# Antibody Fv variants against an anti-sigma factor antagonist

Target, an anti-sigma factor antagonist: MPENHVRRGAAEQTGHGAAEARRAPGGATVLPLRGDIDLLTVPALAERLDALTACPSPDLVLDLRPVDFIDCAGLGVLCRARNRTLARRGRLRLVADSPCFLRMLRVTGLSGVFEVHRQLPAACR

Starting Fv, numbered sequentially along each chain: VH: QVQLVQSGAEVKKPGSSVKVSCKASGGTYSDLDISWVRQAPGQGLEYLGWIDADEDKTKYNEKFKGRVTITADKSTSTAYMELSSLRSEDTAVYYCARPDPDYVFDESNRYWGQGTMVTVSS VL: DVVMTQSPLSLPVTLGQPASISCRSSQSLYNKNGNNLLYWFQQRPGQSPRRLIYKGYVRDSGVPDRFSGSGSGTDFTLKISRVEAEDVGVYYCMQMFKFPHTFGQGTKLEIK

Predicted complex (target, then binder):
């Protein structure tokens, strides 16, 4: 079998979890996520999302397109962030276009839980 | 730019049929999920039915059962609504509408066509 | 069918003043996922309907922030904090909780 180790190593060089949050022109906070969102990376991400959803009426966009992998712990932290935003009459949006991720939401019964967009909304660019 | 462009106005006799087209363009993906709604002159909005061309599913308001047929052609991104056995009370503006193609799992009417006036008179 | 009842049906308003439109459904629109499947549309004279608010309170992009939605279950309200001339038209609520999806009768907003 051909050796393809360099491409696997390139995935390891990317940061895991979240990149720098930014404020969009429409007032939403945009947080790109990347790498693996799993049991190992979730605690730091959860702390970050708790802070971003602590204000009244939080308006948060999580860009998942750079995410390589997400497991049950990762879905759990997204659900926590969603529940916190609803409790504060805020809004959580996910940006995701991976067919695999969208299928995972369907099979786990989460397709009706999250507001998912295939690309960043115009006001968030 | 998401756009829905409908076919032109029609004048029909009672007992005939009308077929209205709705061509979708714009957006990031080619999903074709179209609702049909009508509005009689000076009246409110009334839902006719819906098609999801990707899953080959349709639903019709029972009020119109047997008279409404909704179809789609994914290759041209066009939906069609045919109303048969026309009566004078079918005189209305017929709208197509679709969810935001970029909002996954959205089923509501985000974008609307310009409307097609169908007049049924003898 | 779910019956949607709007009030008032006619709403004359002075420019710059607030307006409020009520929508009541014959059954709860609050689903198991925590969403109220209630939507607000504006139809300006001679135009197609335009969605303003989805899922009870979420404003669509391009909709001015003077529009807001509130309520839950069976009672919903659309508010305009300061009415402008361009707001003239008919406003409809719609439910998507149960097929066929149904609209309220409409509320005609006019400038005095």
């Amino acid at each position: 079998m051909p050796e393809n180790h360099v491409r696997r190593g390139a995935a390891e060089q990317t940061g895991h979890g979240a990149a720098e949050a930014r404020r969009a022109p429409g007032g939403a906070t945009v947080l790109p996520l990347r790498g693996d969102i799993d049991l190992l990376t979730v605690p730091a991400l959860a702390e970050r999302l708790d802070a971003l959803t602590a204000c009244p009426s939080p308006d948060l966009v999580l860009d998942l397109r750079p995410v390589d992998f997400i497991d049950c712990a990762g879905l759990g932290v997204l659900c926590r962030a969603r529940n916190r935003t609803l409790a504060r009459r805020g809004r959580l949006r996910l940006v995701a276009d991976s067919p695999c991720f969208l299928r995972m939401l369907r099979v786990t019964g989460l397709s009706g839980v999250f507001e998912v967009h295939r690309q960043l909304p115009a006001a968030c660019r | 730019q998401v756009q829905l462009v409908q076919s032109g106005a029609e004048v029909k006799k009672p007992g005939s049929s009308v077929k209205v087209s709705c061509k979708a363009s714009g957006g990031t993906y080619s999903d074709l999920d179209i609702s049909w709604v009508r509005q009689a002159p000076g009246q409110g909005l009334e839902y006719l039915g819906w098609i999801d061309a990707d899953e080959d599913k349709t639903k019709y308001n029972e009020k119109f059962k047997g008279r409404v047929t909704i179809t789609a052609d994914k290759s041209t991104s066009t939906a069609y609504m045919e109303l048969s056995s026309l009566r004078s009370e079918d005189t209305a503006v017929y709208y197509c509408a679709r969810p935001d193609p970029d909002y996954v799992f959205d089923e509501s009417n985000r974008y609307w066509g310009q409307g097609t006036m169908v007049t049924v008179s003898s | 069918d779910v019956v949607m009842t709007q009030s008032p049906l006619s709403l004359p308003v002075t420019l710059g003043q607030p307006a409020s439109i009520s929508c009541r459904s014959s059954q709860s629109l609050y689903n198991k996922n925590g969403n109220n499947l209630l939507y607000w549309f504006q139809q300006r004279p001679g135009q197609s309907p335009r969605r303003l608010i989805y899922k009870g309170y979420v404003r669509d992009s391009g909709v001015p922030d003077r529009f807001s939605g509130s309520g839950s279950g069976t009672d919903f309200t659309l508010k305009i904090s300061r009415v402008e001339a361009e707001d003239v038209g008919v406003y409809y609520c719609m439910q998507m909780f149960k097929f066929p999806h149904t609209f309220g009768q409409g509320t005609k907003l006019e400038i005095k």

All structures and binding changes below came from computation, and none was checked by experiment.

## Heavy Asp102Gln

Assessed the heavy Asp102Gln variant; predicted verdict against the start: strongly detrimental. In CDR-H3, the aspartate had paired backbones with target Arg118, and had touched and hydrogen-bonded to target Gln119. The longer, uncharged glutamine gave no reliable pose, so its contacts were unknown.

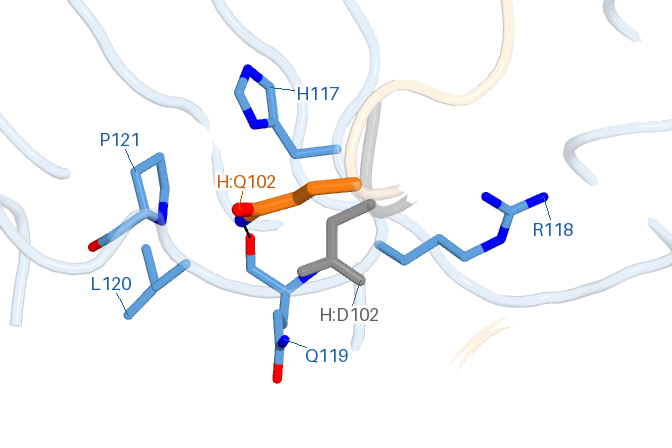
Heavy Asp102Gln, with the old side chain gray, the new one orange, and target residues, including Arg118 and Gln119, blue. Each close-up shows one of several predicted models, with close polar atoms joined by dashes; a bond that most other predictions lack is treated as absent in the text.

## Heavy Tyr29Leu

Heavy Tyr29Leu left the modelled hold on the target looser than that of the running best, still the start. The CDR-H1 tyrosine had rested against target Arg118, and the leucine candidate could not be placed with confidence. A flat ring may suit arginine's guanidinium group better than a branched aliphatic chain does.

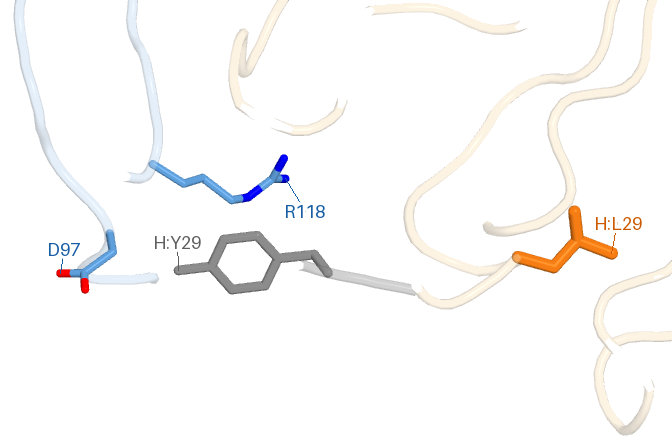
Heavy Tyr29Leu laid onto the earlier pose, with target Asp97 and Arg118.

## Heavy Asp102Arg

Heavy Asp102Arg was predicted to be very unfavorable for binding. No dependable pose emerged to show what became of the contacts with target Arg118 and Gln119. Both replacements here added length and removed negative charge, suggesting that a short acid suited the neighborhood of the target arginine.

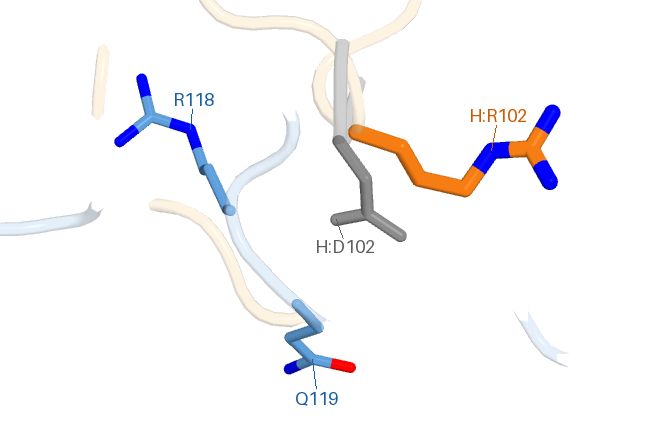
Heavy Asp102Arg with target Arg118 and Gln119.

## Light Tyr54Gly

The light Tyr54Gly candidate was computed to bind the target far worse. This framework tyrosine had hydrogen-bonded to target Arg91 and Glu115 while lying against the glutamate. The new binding geometry was uncertain, but glycine had no side chain to do either job, which probably accounted for the drop.

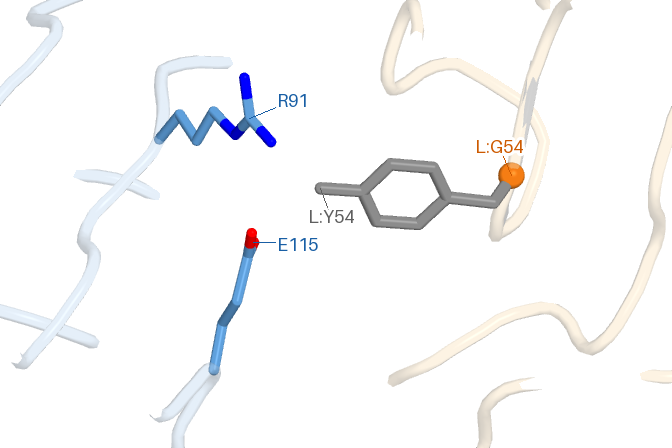
Light Tyr54Gly laid onto the earlier pose, with target Arg91 and Glu115.

## Heavy Asp31Gln

Heavy Asp31Gln was evaluated for binding, and the computed call was unfavorable. The CDR-H1 aspartate had formed a salt bridge with target Arg118, which glutamine only grazed. Elsewhere, heavy Asp102 stopped packing against target Gln119, and light Tyr57 picked up target Arg89. Losing the charge pair was a plausible cause, though not the only shift.

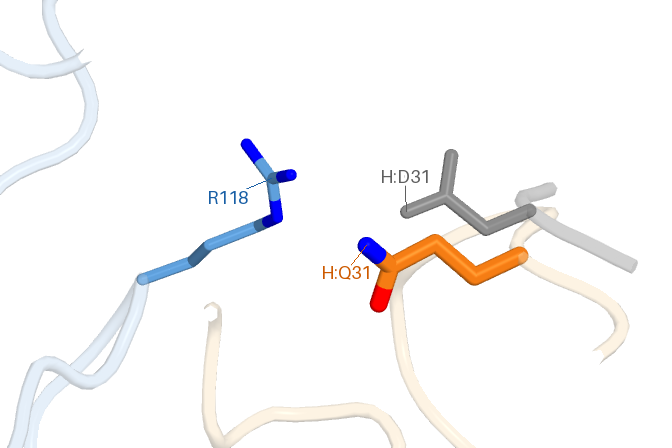
Heavy Asp31Gln with target Arg118.

## Heavy Phe105Tyr

Flag on heavy Phe105Tyr: predicted affinity loss. The CDR-H3 phenylalanine had nestled against target Leu105, Arg106, Ser111 and Val116. An added hydroxyl may have been awkward on this partly nonpolar patch, but the candidate yielded no trustworthy pose to check. The start remained the running best.

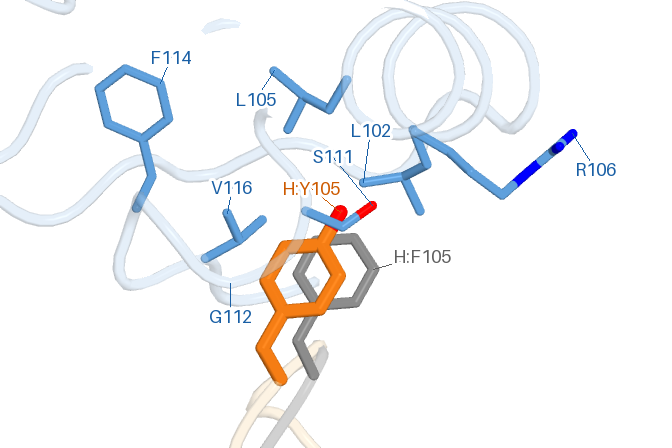
Heavy Phe105Tyr among target residues including Leu105, Arg106, Ser111 and Val116.

## Heavy Tyr103Val

Assessed the heavy Tyr103Val variant; predicted verdict: strongly beneficial. The CDR-H3 tyrosine had leaned on target Glu115 and His117, whereas valine touched only His117. Light Tyr57 also gained contact with target Arg89.

Those contacts did not explain so large a gain. Valine favors an extended backbone, and may have helped its neighbors, heavy Asp102 and Val104, pair with the target's main chain. This candidate became the running best.

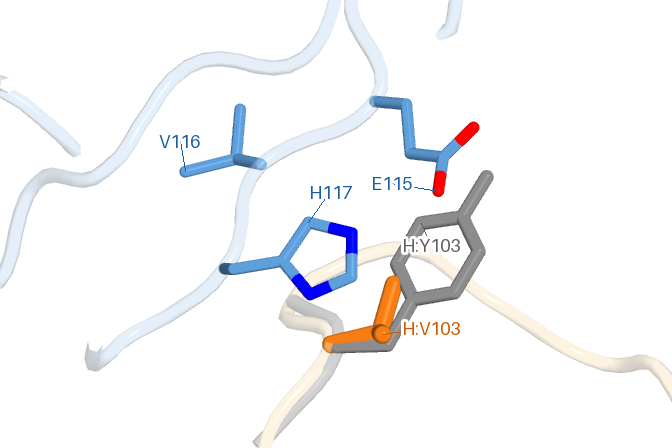
Heavy Tyr103Val with target Glu115, Val116 and His117.

## Light Asn33Trp

Light Asn33Trp left the predicted hold on the target about as it was in the running best. This CDR-L1 position kept its backbone hydrogen bond to target Arg82. Asparagine's hydrogen bond to the backbone of target Gly112 gave way to tryptophan packing against target Gly112 and Val113, possibly an even trade. The swap was not kept.

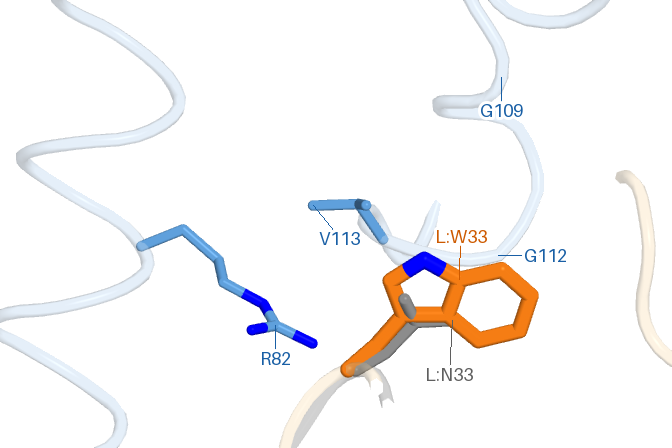
Light Asn33Trp with target Arg82, Gly109, Gly112 and Val113.

## Light Val58Leu

Light Val58Leu was favorable for modelled binding. Both side chains lay against target Arg91 from CDR-L2, so the partner was unchanged. Leucine's extra reach may have given a closer fit along the arginine's aliphatic stem. The swap joined heavy Tyr103Val in the running best.

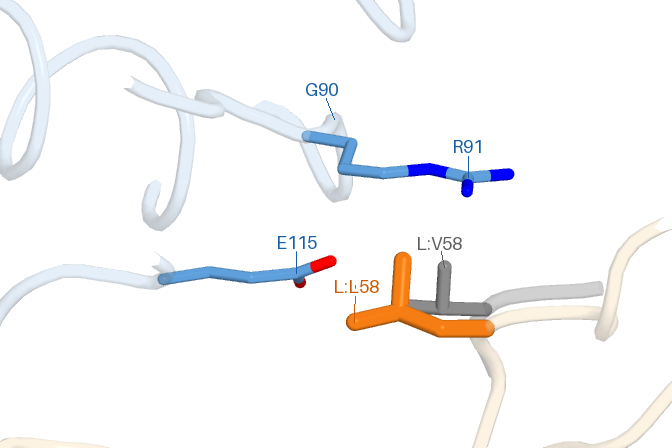
Light Val58Leu with target Gly90, Arg91 and Glu115.

## Light Leu58His

The light Leu58His candidate was expected to bind worse than the running best. Histidine still touched target Arg91, as leucine had. Light Asn33 gained packing against target Gly112, while heavy Phe105 lost target Leu105. A rigid, polar ring perhaps matched the arginine's stem less well, although the lost contact elsewhere could also have mattered. Leucine stayed.

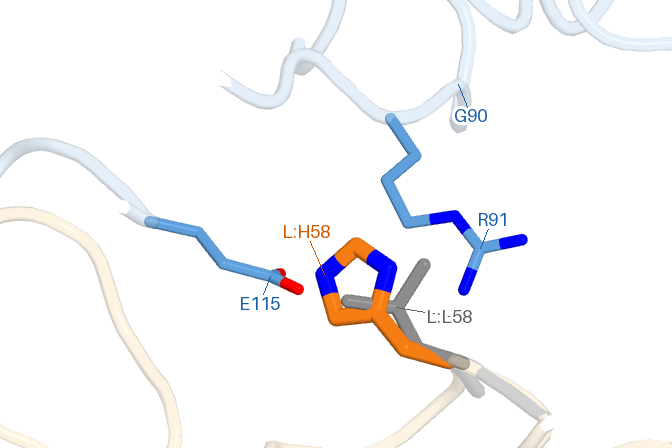
Light Leu58His with target Gly90, Arg91 and Glu115.

## Heavy Val104Tyr

Heavy Val104Tyr was evaluated for binding, and the predicted call was neutral. Tyrosine preserved this CDR-H3 valine's contacts with target Leu102, Val116 and Arg118, including the backbone pairing with Val116, and added target His117. Next door, heavy Phe105 exchanged target Leu105 for Leu102. The site seemed to have room for a ring without rewarding it, and valine was retained.

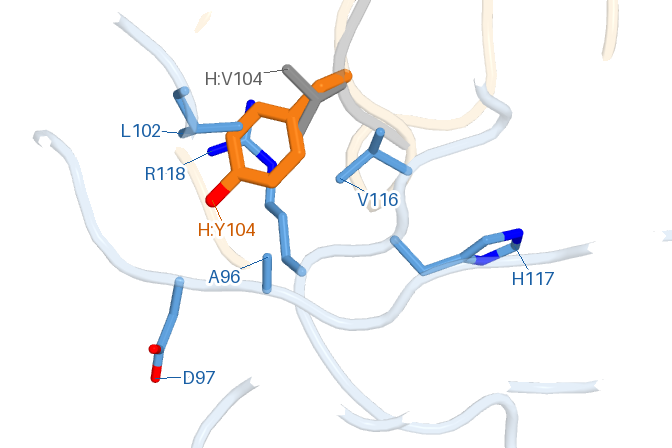
Heavy Val104Tyr among target residues including Leu102, Val116, His117 and Arg118.

## Heavy Phe105Tyr, with heavy Val103 and light Leu58

Flag on heavy Phe105Tyr in this background: little or no change in predicted affinity. Phenylalanine had contacted target Leu105, Arg106 and Ser111, while tyrosine sat against target Ser111 and Gly112. The same swap had hurt the starting design, so the altered interface may have accommodated a shifted ring more easily. Phenylalanine stayed.

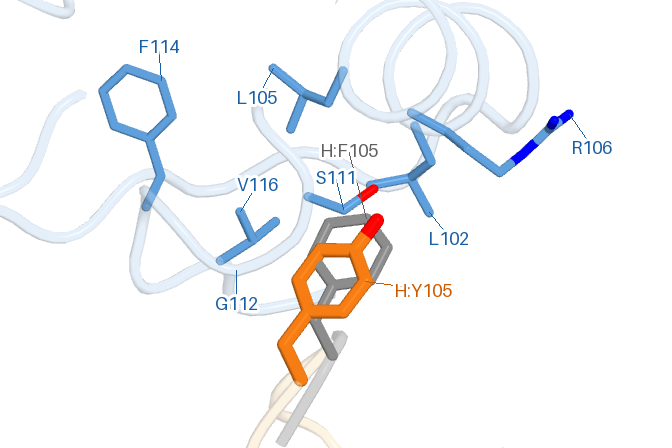
Heavy Phe105Tyr among target residues including Leu105, Arg106, Ser111 and Gly112.

## Light Tyr54Arg

Assessed the light Tyr54Arg variant; predicted verdict: strongly detrimental. Where tyrosine had hydrogen-bonded to both target Arg91 and Glu115, arginine formed a salt bridge with Glu115 but brought positive charge close to Arg91. Light Asn33 also lost its hydrogen bond to the backbone of target Gly112.

Together with the glycine result, this suggested a need for a neutral side chain able to engage both opposite charges. The running best was unchanged.

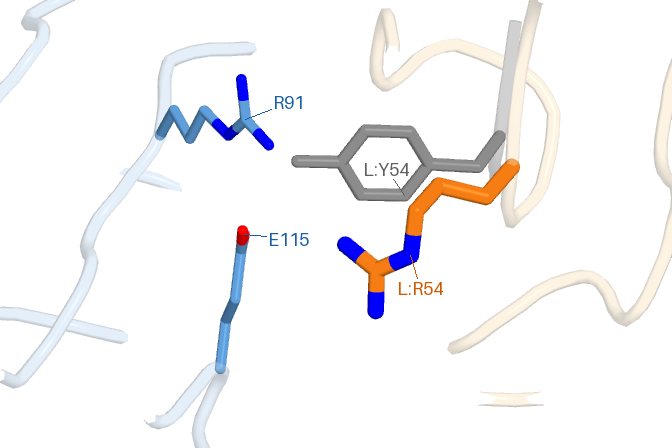
Light Tyr54Arg with target Arg91 and Glu115.

## Heavy Asn109Ile

Heavy Asn109Ile left the modelled hold on the target tighter than in the running best. Neither residue at this CDR-H3 position touched the target consistently, and heavy Asp31 lost its salt bridge to target Arg118, so the contacts offered no explanation. An indirect effect on loop shape was possible. The swap was carried forward.

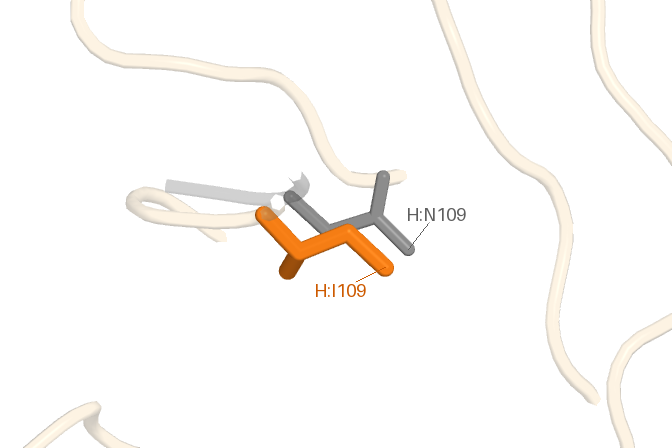
Heavy Asn109Ile, with no target residue near enough to draw.

## Heavy Tyr103Val/heavy Asn109Ile/light Val58Leu

The best design overall combined these three swaps. It was predicted to bind far better than the start, with a confidently modelled interface.

Final Fv: VH: QVQLVQSGAEVKKPGSSVKVSCKASGGTYSDLDISWVRQAPGQGLEYLGWIDADEDKTKYNEKFKGRVTITADKSTSTAYMELSSLRSEDTAVYYCARPDPDVVFDESIRYWGQGTMVTVSS VL: DVVMTQSPLSLPVTLGQPASISCRSSQSLYNKNGNNLLYWFQQRPGQSPRRLIYKGYLRDSGVPDRFSGSGSGTDFTLKISRVEAEDVGVYYCMQMFKFPHTFGQGTKLEIK

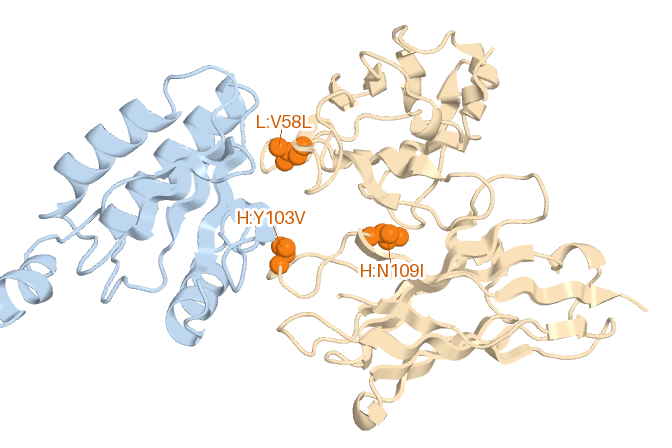
The whole final complex, with the target pale blue, the binder pale orange, and side chains that differ from the start as orange spheres.

## What the predictions favored

CDR-H3 carried the heavy side of the interface, with heavy Asp102 and Val104 pairing backbones with target Arg118 and Val116. The predictions favored a short acid at heavy 102, compact valine at heavy 103 and, away from the target, isoleucine at heavy 109. Tyrosine added nothing over valine at heavy 104 and at best matched phenylalanine at heavy 105. Near target Arg118, aromatic heavy Tyr29 and acidic heavy Asp31 were preferred, although the final model lacked that salt bridge.

On the light side, the predictions favored Tyr54 bridging target Arg91 and Glu115, and aliphatic Leu58 against target Arg91. Light 33 tolerated asparagine or tryptophan. The changes to avoid most were glycine or a positive charge at light 54, and longer, non-acidic side chains at heavy 102.